# Designing an antibody Fv against an HK97 gp10 family phage protein

The site on this target, an HK97 gp10 family phage protein from Actinomycetes, posed a problem of mixed chemistry. Long, flexible, positively charged side chains lay among glycine-rich loops, prolines and aromatic rings. An antibody had to cover the nonpolar parts while compensating nearby charges and backbone groups for the water it displaced. All the structures and binding changes described here came from computation on predicted interfaces, and none was measured.

The target sequence: MPTYETLPRFAADLDRLTLEQRRKFRQTVAAFVEDLRAGGRFRAGLRVKRVQRATGIYELTWSMGTGPAGRATWQYGPARRPDTPHVIWRRIGTHDILTGP

The starting Fv: VH: QVQLVQSGAEVKKPGASVKVSCKASGYTIADYDMNWMRQAPGQGLEWMGWIDPQQDEITYADKFQGRVTFTLDTSISTAYMELSRLRSDDTAVYYCARPLRPGPLQLAYWGQGTLVTVSS VL: DVVMTQSPLSLPVTLGQPASISCRSSQSVLMDSGLSYLHWYLQKPGQSPQLLIYLASYRASGVPDRFSGSGSGTDFTLKISRVEAEDVGVYYCMQVHQLPFTFGQGTKLEIK

Folding the sequences together gives this model.
């Protein structure tokens, strides 16, 4: 099963979200983890993409219901279990996090 | 068992093009980025770029811009690197390589290399 | 481009003795996560490169524990605690932090 950790800035970003926005992120993460466990071929709806100016950093995108789409940035980290992906969550918010992903 | 098998050695004249193939087995070629490197005789390694089918993305190192093309034929599990307008300093062994898993480009699987000799 | 500078370029070592190889980058390869995007490869004579160490200090699967990597940001070291005959070849550091990705010049390890 994939493992994960978060940067301090991710925790701070999370604190700025509403409870509903956090709930929608948790749903999105469930889909992300399912696809990551199955080999990292992410479904189109997650819109997983490389961050162009920040090598090794990826984004994913989801609907927050109203307002701008949610976005999170992440990277792969060193494996904590043999042959198992490890994810480091970097930022969460909207498009504005891409100025400092 | 992941394996990358490259096409055989080539001898070319300056101004020609070369197309090196890299046939993958033991995995689905569309699931991982394919990287190309080269190594001139007695020299170090040089990263040429990648093709990433998951992101529908191709990146070329600036040094090769306009001269290199990466393609992928998933029906025969083969990646290609084509280098045009060859010069004598393009003489090198060319490698394809795949990362161990999606991540920070830890290239664990390498082809055996293809010597391309460009001589006038 | 990020320039990777290895030292020494030639490293003769007596069997069973330790070896140490330095790699320095012209720019930091440290991510905000605390990880350095730096890998080490060994190219044995007549072979393709093989991954030894990834992210500065993590051994790739199947790599003996006599190999270790250390360093962060700009200065990195690969150590072999006891050199064996099979360790002969050229060692390369590679940064994967900034495009284009770049290798060091190589360090040729030989048994004297």
């Amino acid at each position: 099963m994939p493992t994960y950790e978060t940067l301090p800035r991710f925790a701070a970003d999370l604190d700025r979200l509403t409870l509903e926005q956090r709930r929608k992120f948790r749903q999105t993460v469930a889909a992300f983890v399912e696809d990551l466990r199955a080999g990292g071929r992410f479904r189109a709806g997650l819109r997983v993409k490389r961050v162009q100016r920040a090598t090794g950093i990826y984004e994913l995108t989801w609907s927050m219901g109203t307002g701008p789409a949610g976005r999170a940035t992440w990277q792969y980290g060193p494996a904590r279990r043999p042959d198992t992906p490890h994810v480091i969550w970097r930022r969460i918010g909207t498009h504005d996090i891409l100025t400092g992903p | 068992q992941v394996q990358l098998v490259q096409s055989g050695a080539e001898v070319k004249k300056p101004g020609a093009s070369v197309k090196v193939s890299c046939k993958a087995s033991g995995y689905t070629i569309a699931d991982y980025d394919m990287n190309w490197m080269r190594q001139a005789p007695g020299q170090g390694l040089e990263w040429m770029g990648w093709i990433d089918p998951q992101q529908d993305e191709i990146t070329y190192a600036d040094k090769f811009q306009g001269r290199v093309t990466f393609t992928l034929d998933t029906s025969i599990s083969t990646a290609y690197m084509e280098l045009s307008r060859l010069r004598s300093d393009d003489t090198a062994v060319y490698y394809c390589a795949r990362p161990l898993r999606p991540g920070p480009l830890q290239l664990a699987y390498w082809g055996q290399g293809t010597l391309v000799t460009v001589s006038s | 481009d990020v320039v990777m500078t290895q030292s020494p370029l030639s490293l003769p070592v007596t069997l069973g003795q330790p070896a140490s190889i330095s790699c320095r980058s012209s720019q930091s390869v440290l991510m905000d996560s605390g990880l350095s995007y730096l890998h080490w490869y060994l190219q044995k004579p007549g072979q393709s490169p093989q991954l030894l160490i990834y992210l500065a200090s993590y051994r790739a699967s199947g790599v003996p524990d006599r190999f270790s990597g250390s360093g962060s940001g700009t200065d990195f070291t690969l150590k072999i605690s006891r050199v064996e005959a099979e360790d002969v070849g050229v060692y390369y550091c590679m940064q994967v932090h900034q495009l284009p990705f770049t290798f060091g010049q190589g360090t040729k390890l030989e048994i004297k």

Residues are numbered sequentially along each chain, rather than by an antibody convention. Antibody residues are marked heavy-chain or light-chain, and the rest belong to the target. Each step was made on, and compared with, the current lead, initially the starting Fv.

Step 1. Changing light-chain aspartate 32 to glutamate, in CDR-L1, was predicted to impair binding. The aspartate had formed a salt bridge with the target's Arg90. Glutamate kept it, reached Arg9 as well and lay against Leu7, so the contacts alone did not explain the loss. Possibly the longer, more flexible side chain cost more to hold in place.

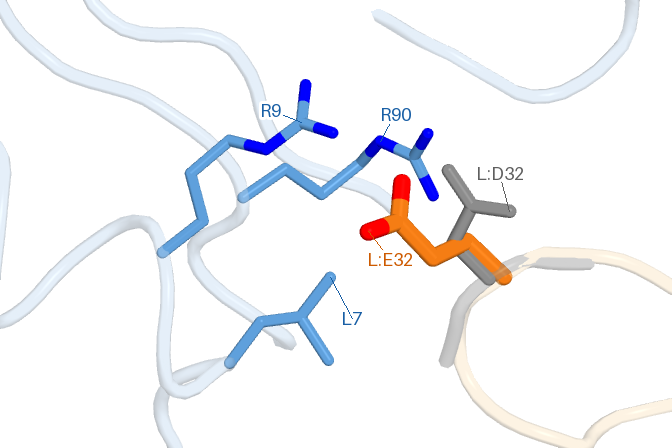
Light-chain aspartate 32 to glutamate, with the old side chain in gray, the new one in orange, and the target's Leu7, Arg9 and Arg90 in blue. Here and below, any dashes link polar atoms that lie close in one sampled model; the text goes by what most predictions agree on, which may be fewer bonds.

Step 2. Light-chain methionine 31 to leucine left predicted binding about the same. This CDR-L1 methionine had rested against the target's Ile57, whereas the shorter, branched leucine only grazed Thr55, Ile57 and Gln75. Another hydrophobic residue of similar size was apparently acceptable, but it offered no advantage, and methionine stayed.

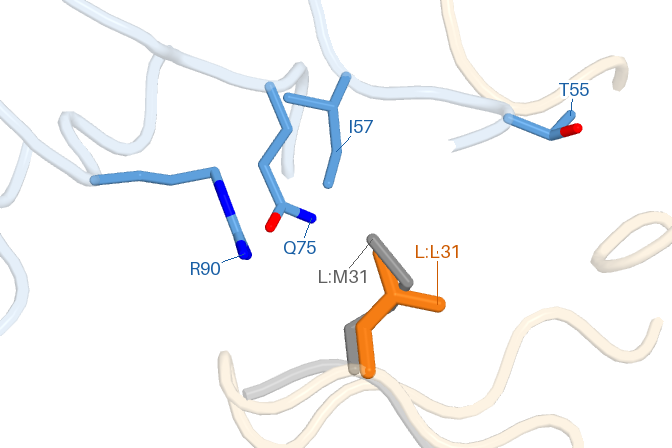
Light-chain methionine 31 to leucine, beside the target's Thr55, Ile57, Gln75 and Arg90.

Step 3. With heavy-chain glycine 103 to arginine and light-chain aspartate 32 to leucine, the Fv was expected to be a much weaker binder. The glycine, in CDR-H3, had been in faint contact with the target's Tyr58 and Tyr76, and the aspartate had paired with Arg90. The variant could not be placed reliably on the target. Adding a positive charge while removing a negative one plausibly suited this basic surface poorly, though the two effects could not be separated.

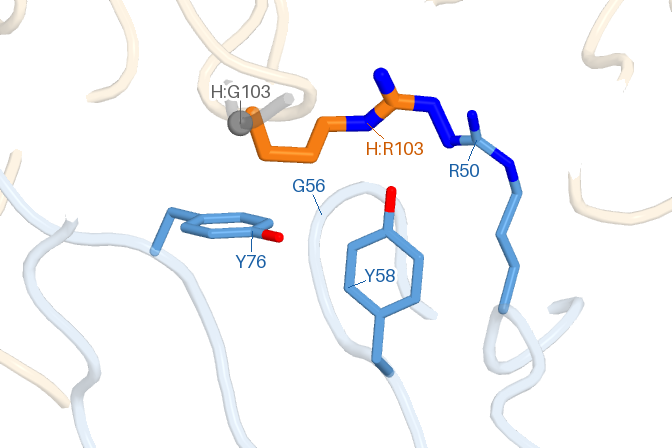
Heavy-chain glycine 103 to arginine, shown with the target's Arg50, Gly56, Tyr58 and Tyr76.

Step 4. Light-chain aspartate 32 to tryptophan, made alone, was predicted to impair binding severely. A bulky, neutral indole replaced the small carboxylate that had engaged the target's Arg90, and no dependable binding geometry emerged. The lost charge pairing, the added bulk or both could have been responsible.

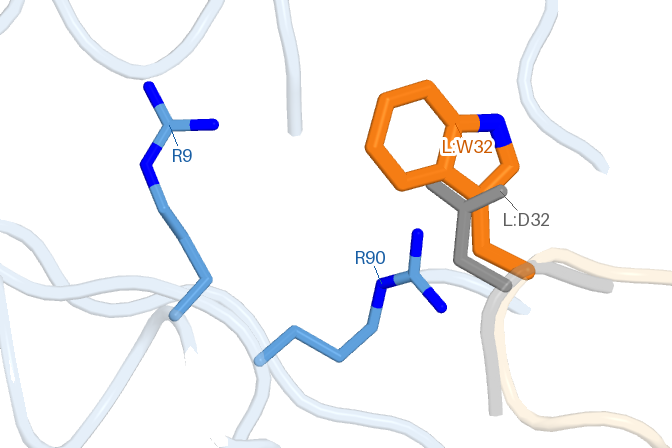
Light-chain aspartate 32 to tryptophan, near the target's Arg9 and Arg90.

Step 5. Combining light-chain methionine 31 to leucine with light-chain aspartate 32 to tryptophan gave what was expected to be a weaker binder. Leucine maintained the contact with the target's Ile57, and tryptophan lay against Leu7, Arg9 and Arg90 without the salt bridge. Light-chain Tyr37 also settled against Gly56 and hydrogen bonded to its backbone. The setback was smaller than with tryptophan alone, suggesting that leucine helped the loop accommodate the ring, but neither substitution was kept.

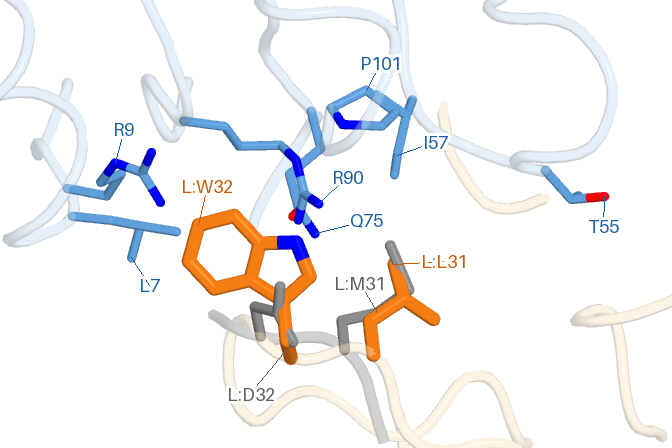
Light-chain methionine 31 to leucine and aspartate 32 to tryptophan, with the target's Leu7, Arg9, Ile57 and Arg90.

Step 6. A large loss of binding was predicted for light-chain aspartate 32 to methionine. The salt bridge to the target's Arg90 was no longer possible, and the modelled complex was too uncertain to interpret. Because methionine is flexible and far slimmer than tryptophan, bulk alone seemed an unlikely explanation for the losses here. Taken with the glutamate result, this suggested a preference for both negative charge and short reach.

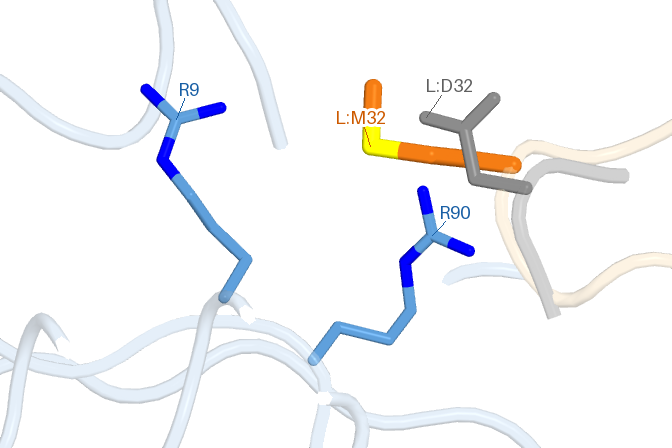
Light-chain aspartate 32 to methionine, alongside the target's Arg9 and Arg90.

Step 7. Heavy-chain proline 102 to alanine, in CDR-H3, and light-chain tyrosine 58 to methionine, in CDR-L2, were together predicted to impair binding. Alanine preserved the proline's contact with the target's Tyr76 and added a hydrogen bond through its own backbone, while methionine took over the contact with Pro78. Heavy-chain Arg101 gained contact with Pro85, and light-chain Tyr37 with Gly56. The losses lay in CDR-H2: heavy-chain Gln54 left Arg41, heavy-chain Gln55 lost its hydrogen bond to the Arg50 backbone, and heavy-chain Glu57 lost its salt bridge to Arg50. One or both substitutions may have shifted how the whole Fv sat.

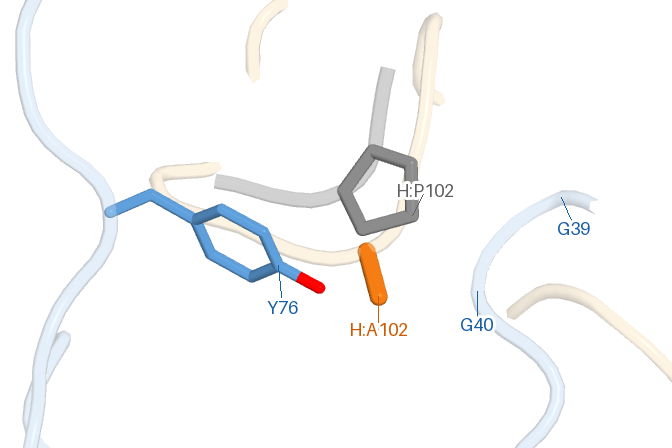
Heavy-chain proline 102 to alanine, with the target's Gly39, Gly40 and Tyr76.

Step 8. Heavy-chain glycine 103 to leucine and light-chain histidine 97 to leucine were together predicted to improve binding. Where glycine had only brushed the target's Tyr58 and Tyr76, the heavy-chain leucine set a nonpolar side chain against Tyr76. In CDR-L3, the histidine's marginal contact with Thr55 gave way to a hydrogen bond from the light-chain leucine's backbone. Either better coverage of the aromatic ring or a better seated loop could have helped. Both substitutions entered the current lead.

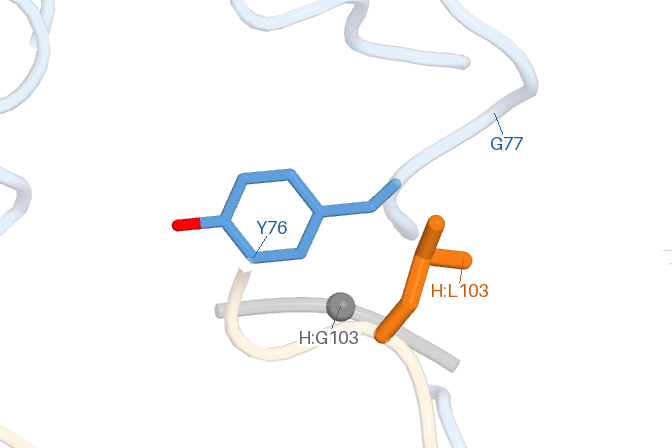
Heavy-chain glycine 103 to leucine, next to the target's Tyr76 and Gly77.

Step 9. The variant carrying heavy-chain aspartate 31 to glutamate and heavy-chain glutamine 55 to glutamate was expected to be a weaker binder. In CDR-H1, the longer acid retained the salt bridge to the target's Arg41 and lay along that residue. In CDR-H2, glutamine had hydrogen bonded to the backbones of Val48 and Arg50; glutamate stayed against Lys49 and Arg50 but lost the Val48 bond. An amide can donate a hydrogen bond to a backbone carbonyl and a carboxylate cannot, which offered a possible explanation, although neither change was tested alone.

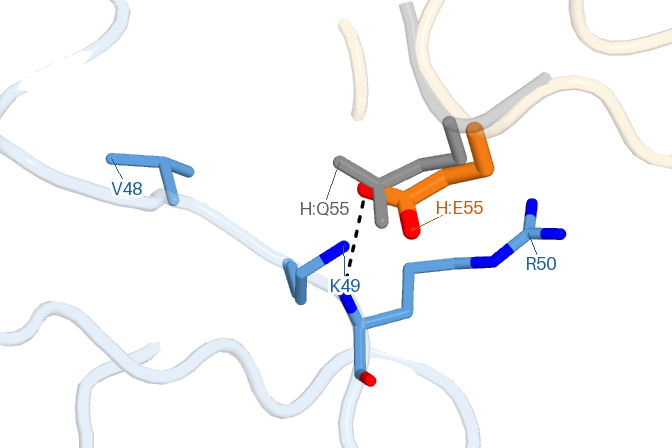
Heavy-chain glutamine 55 to glutamate, beside the target's Val48, Lys49 and Arg50.

Step 10. Pairing heavy-chain aspartate 31 to tyrosine with light-chain tyrosine 54 to arginine was predicted to impair binding greatly. The new heavy-chain tyrosine leaned on the target's Arg41 and exchanged the salt bridge for a hydrogen bond. The original light-chain tyrosine, a framework residue, had covered Pro78 and hydrogen bonded to the Ala79 backbone, whereas arginine hardly reached Pro78. Aromatic rings make good partners for proline, so losing this one was a plausible cause.

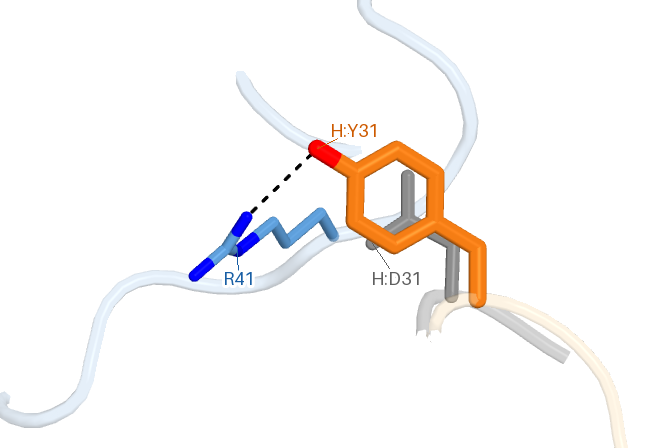
Heavy-chain aspartate 31 to tyrosine, with the target's Arg41.

Step 11. Heavy-chain aspartate 31 to glutamine, together with heavy-chain glutamine 55 to tryptophan, was expected to yield a weaker binder. The new glutamine gave up the salt bridge and made only glancing contact with the target's Arg41. Tryptophan spread over Val48, Lys49, Arg50 and Tyr58, keeping the hydrogen bond to the Val48 backbone but not the one to Arg50. The broader coverage apparently did not repay the lost polar interactions or the cost of fitting a large ring.

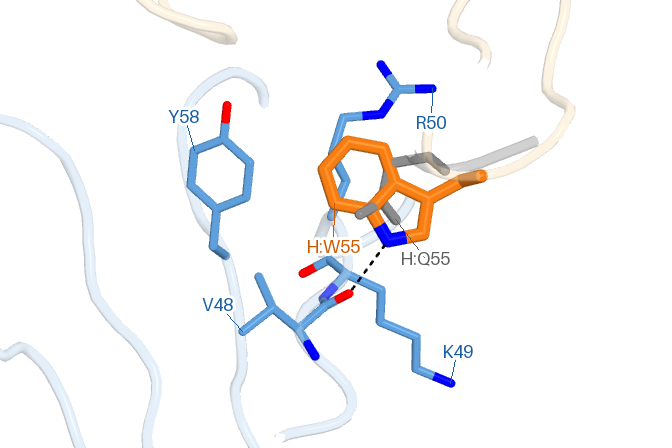
Heavy-chain glutamine 55 to tryptophan, among the target's Val48, Lys49, Arg50 and Tyr58.

Step 12. Light-chain leucine 35 to proline was predicted to impair binding sharply. This CDR-L1 leucine had been part of the nonpolar cluster around the target's Pro78, and the variant had no trustworthy placement. Proline restricts the backbone and lacks an amide hydrogen, so it may have distorted the loop that also carried light-chain Met31 and Asp32.

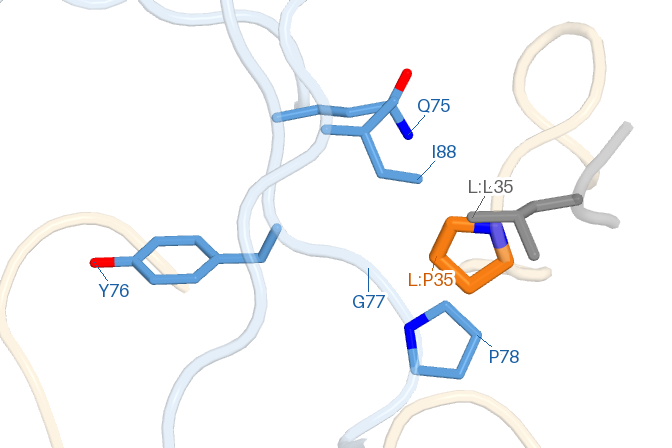
Light-chain leucine 35 to proline, shown with the target's Gln75, Tyr76, Gly77, Pro78 and Ile88.

Step 13. With heavy-chain tyrosine 32 to histidine and heavy-chain arginine 101 to phenylalanine, the Fv was expected to be a stronger binder. The CDR-H1 tyrosine had only skimmed the target's Gly39, and histidine made no persistent contact. In CDR-H3, arginine had touched Pro85 and hydrogen bonded to the Asp83 backbone, while phenylalanine nestled among Leu36, Gly39, Gly40, Tyr76 and Pro85. A neutral ring probably suited that largely nonpolar patch, although a contribution from histidine could not be excluded. Heavy-chain Glu57 lost its salt bridge to Arg50, but both substitutions were carried forward.

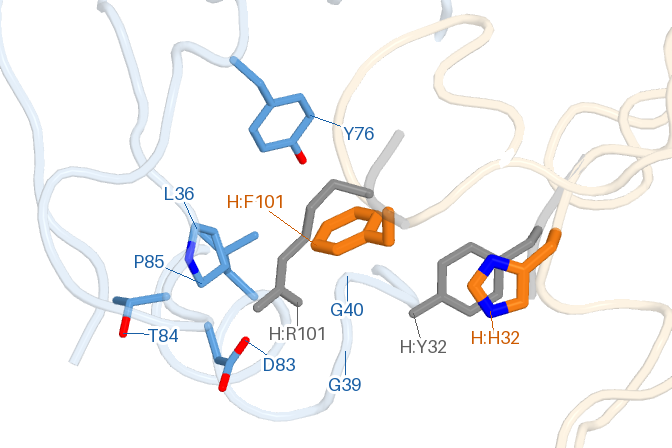
Heavy-chain arginine 101 to phenylalanine and tyrosine 32 to histidine, with the target's Leu36, Gly39, Gly40, Tyr76, Asp83 and Pro85.

Step 14. On its own, heavy-chain aspartate 31 to tyrosine was predicted to leave binding essentially unchanged. Tyrosine stayed against the target's Arg41 without the salt bridge, suggesting that a ring could stand in for the charge pair. This pointed to the light-chain arginine as the main liability in step 10, though the current lead had changed in between. Aspartate was retained.

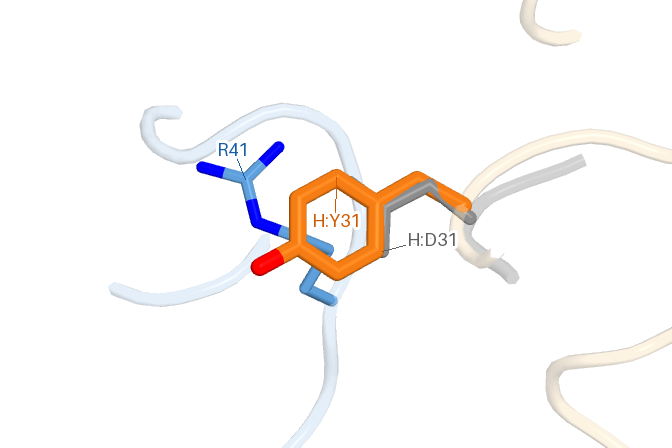
Heavy-chain aspartate 31 to tyrosine, beside the target's Arg41.

Step 15. Heavy-chain glutamine 55 to aspartate, combined with light-chain leucine 97 to tyrosine, was predicted to impair binding. Aspartate gained a salt bridge with the target's Arg50 but abandoned the glutamine's contact with Lys49 and its hydrogen bond to the Val48 backbone. The light-chain backbone bond to Thr55 survived. As in step 9, an acid seemed a poor exchange for the amide, even beside basic residues, though the tyrosine's bulk may also have mattered.

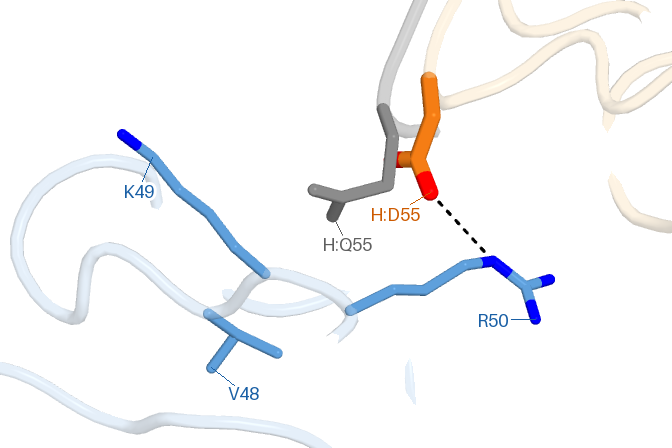
Heavy-chain glutamine 55 to aspartate, near the target's Val48, Lys49 and Arg50.

Step 16. Light-chain methionine 31 to serine was expected to make a far weaker binder. In the current lead, methionine lay across the target's Ile57 and Gln75, whereas the small, polar serine held no lasting contact. Since leucine had been tolerated earlier, the position appeared to need hydrophobic bulk more than methionine specifically.

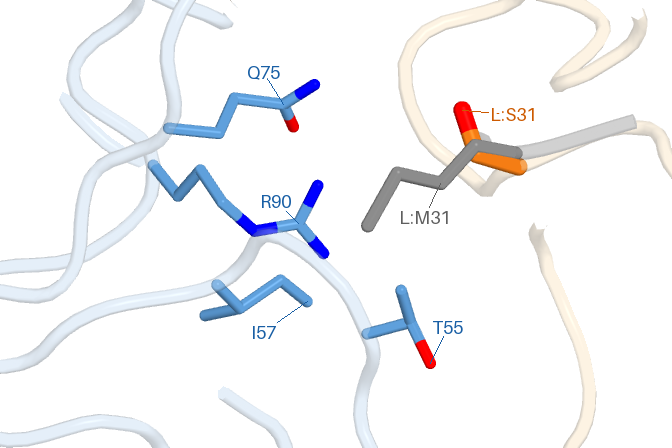
Light-chain methionine 31 to serine, with the target's Thr55, Ile57, Gln75 and Arg90.

Step 17. Heavy-chain glutamate 57 to serine, with the reversion of heavy-chain leucine 103 to glycine, made little difference to predicted binding. The glutamate had by then only a fleeting contact with the target's Gln52, and serine had no stable partner. Glycine surrendered most of the leucine's contact with Tyr76 and Gly77. Heavy-chain Asp31 and Phe101 lost their close packing with Arg41 and Tyr76 respectively, while light-chain Leu55 gained contact with Gly77. These contacts did not readily explain the neutral result, which cautioned against crediting step 8 to the heavy-chain leucine alone. The current lead stayed as it was.

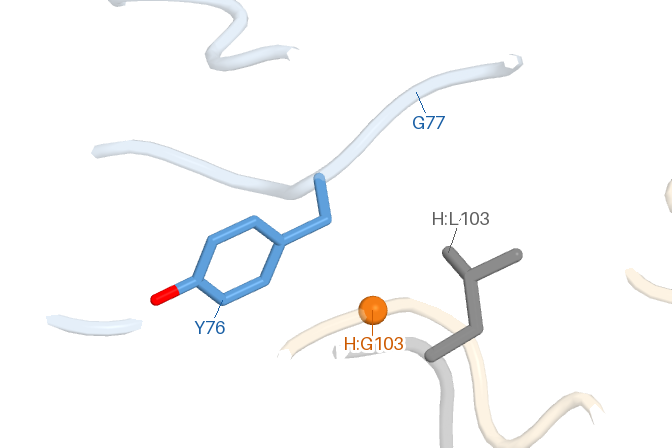
Heavy-chain leucine 103 to glycine, alongside the target's Tyr76 and Gly77.

Step 18. Heavy-chain proline 104 to glutamine, in CDR-H3, was predicted to improve binding. Proline had rested on the target's Thr55, whereas glutamine lay against Tyr76. Heavy-chain Pro102 moved from Tyr76 to Gly40, heavy-chain Gln54 gained a hydrogen bond to the Phe42 backbone, and heavy-chain Glu57 recovered its salt bridge with Arg50. In exchange, heavy-chain Asp33 lost its own bridge to Arg50, and heavy-chain Gln55 left Lys49. Removing the proline's backbone constraint may have let the heavy-chain loops settle more favorably. The substitution was kept.

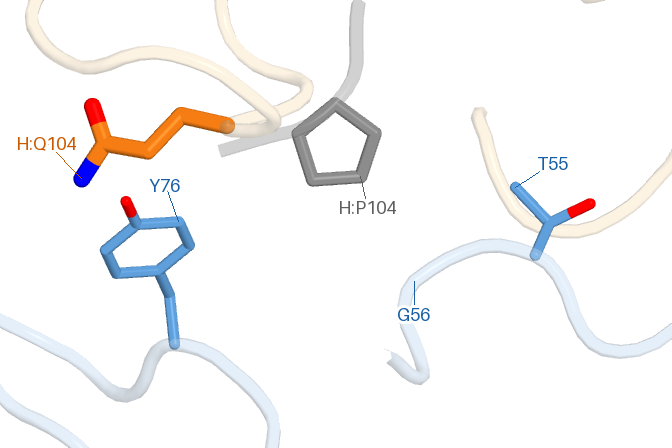
Heavy-chain proline 104 to glutamine, with the target's Thr55, Gly56 and Tyr76.

The best design overall came from step 18 and was expected to be a much stronger binder than the starting Fv, with a confidently predicted interface. It carried heavy-chain His32, Phe101, Leu103 and Gln104, together with light-chain Leu97.

The final Fv: VH: QVQLVQSGAEVKKPGASVKVSCKASGYTIADHDMNWMRQAPGQGLEWMGWIDPQQDEITYADKFQGRVTFTLDTSISTAYMELSRLRSDDTAVYYCARPLFPLQLQLAYWGQGTLVTVSS VL: DVVMTQSPLSLPVTLGQPASISCRSSQSVLMDSGLSYLHWYLQKPGQSPQLLIYLASYRASGVPDRFSGSGSGTDFTLKISRVEAEDVGVYYCMQVLQLPFTFGQGTKLEIK

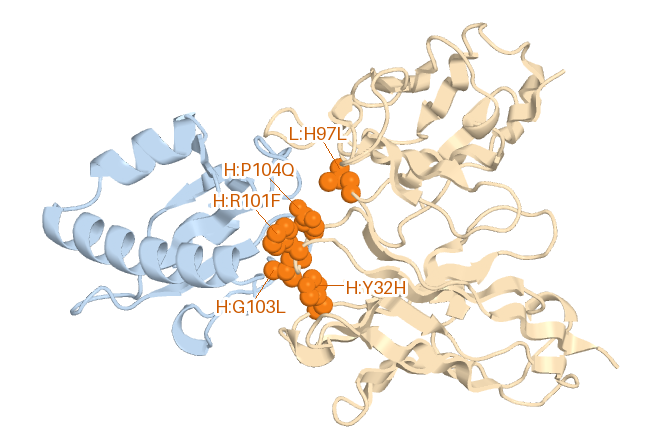
The whole final complex, with the target in pale blue, the Fv in pale orange, and the side chains that differ from the start as orange spheres.

On the light-chain side, the predictions favored a short acid at position 32, which finally bridged to the target's Arg9 and Arg90, and a sizeable hydrophobic residue at position 31 against Ile57. They favored preserving light-chain Leu35, Tyr54, Leu55 and Tyr58 around Pro78. Light-chain Ser33 and Tyr37 supplied hydrogen bonds to Gln75, and the backbone of light-chain Leu97 bonded to Thr55.

On the heavy-chain side, every predicted gain included a CDR-H3 change, although only glutamine 104 was shown to help by itself. The favored loop placed heavy-chain Phe101 against the target's Gly39 and Pro85, heavy-chain Leu103 against Arg50, Tyr58 and Trp74, and heavy-chain Gln104 against Tyr76. Heavy-chain Gln54 and Gln55 offered neutral amides to the target's backbone, while heavy-chain Trp50, Asp52 and Glu57 met Arg50. The acids at heavy-chain positions 31 and 57 appeared replaceable, so the salt bridges did not all carry equal weight.

The predictions argued most clearly against replacing light-chain Asp32, shrinking light-chain Met31 to a small polar residue, or putting proline at light-chain position 35. Paired substitutions also cast doubt on arginine at light-chain position 54 and on acids or tryptophan at heavy-chain position 55. Despite the site's many arginines, the favored design gained no acids: it kept the existing ones and presented uncharged side chains to the glycine, proline and aromatic surface between the charges.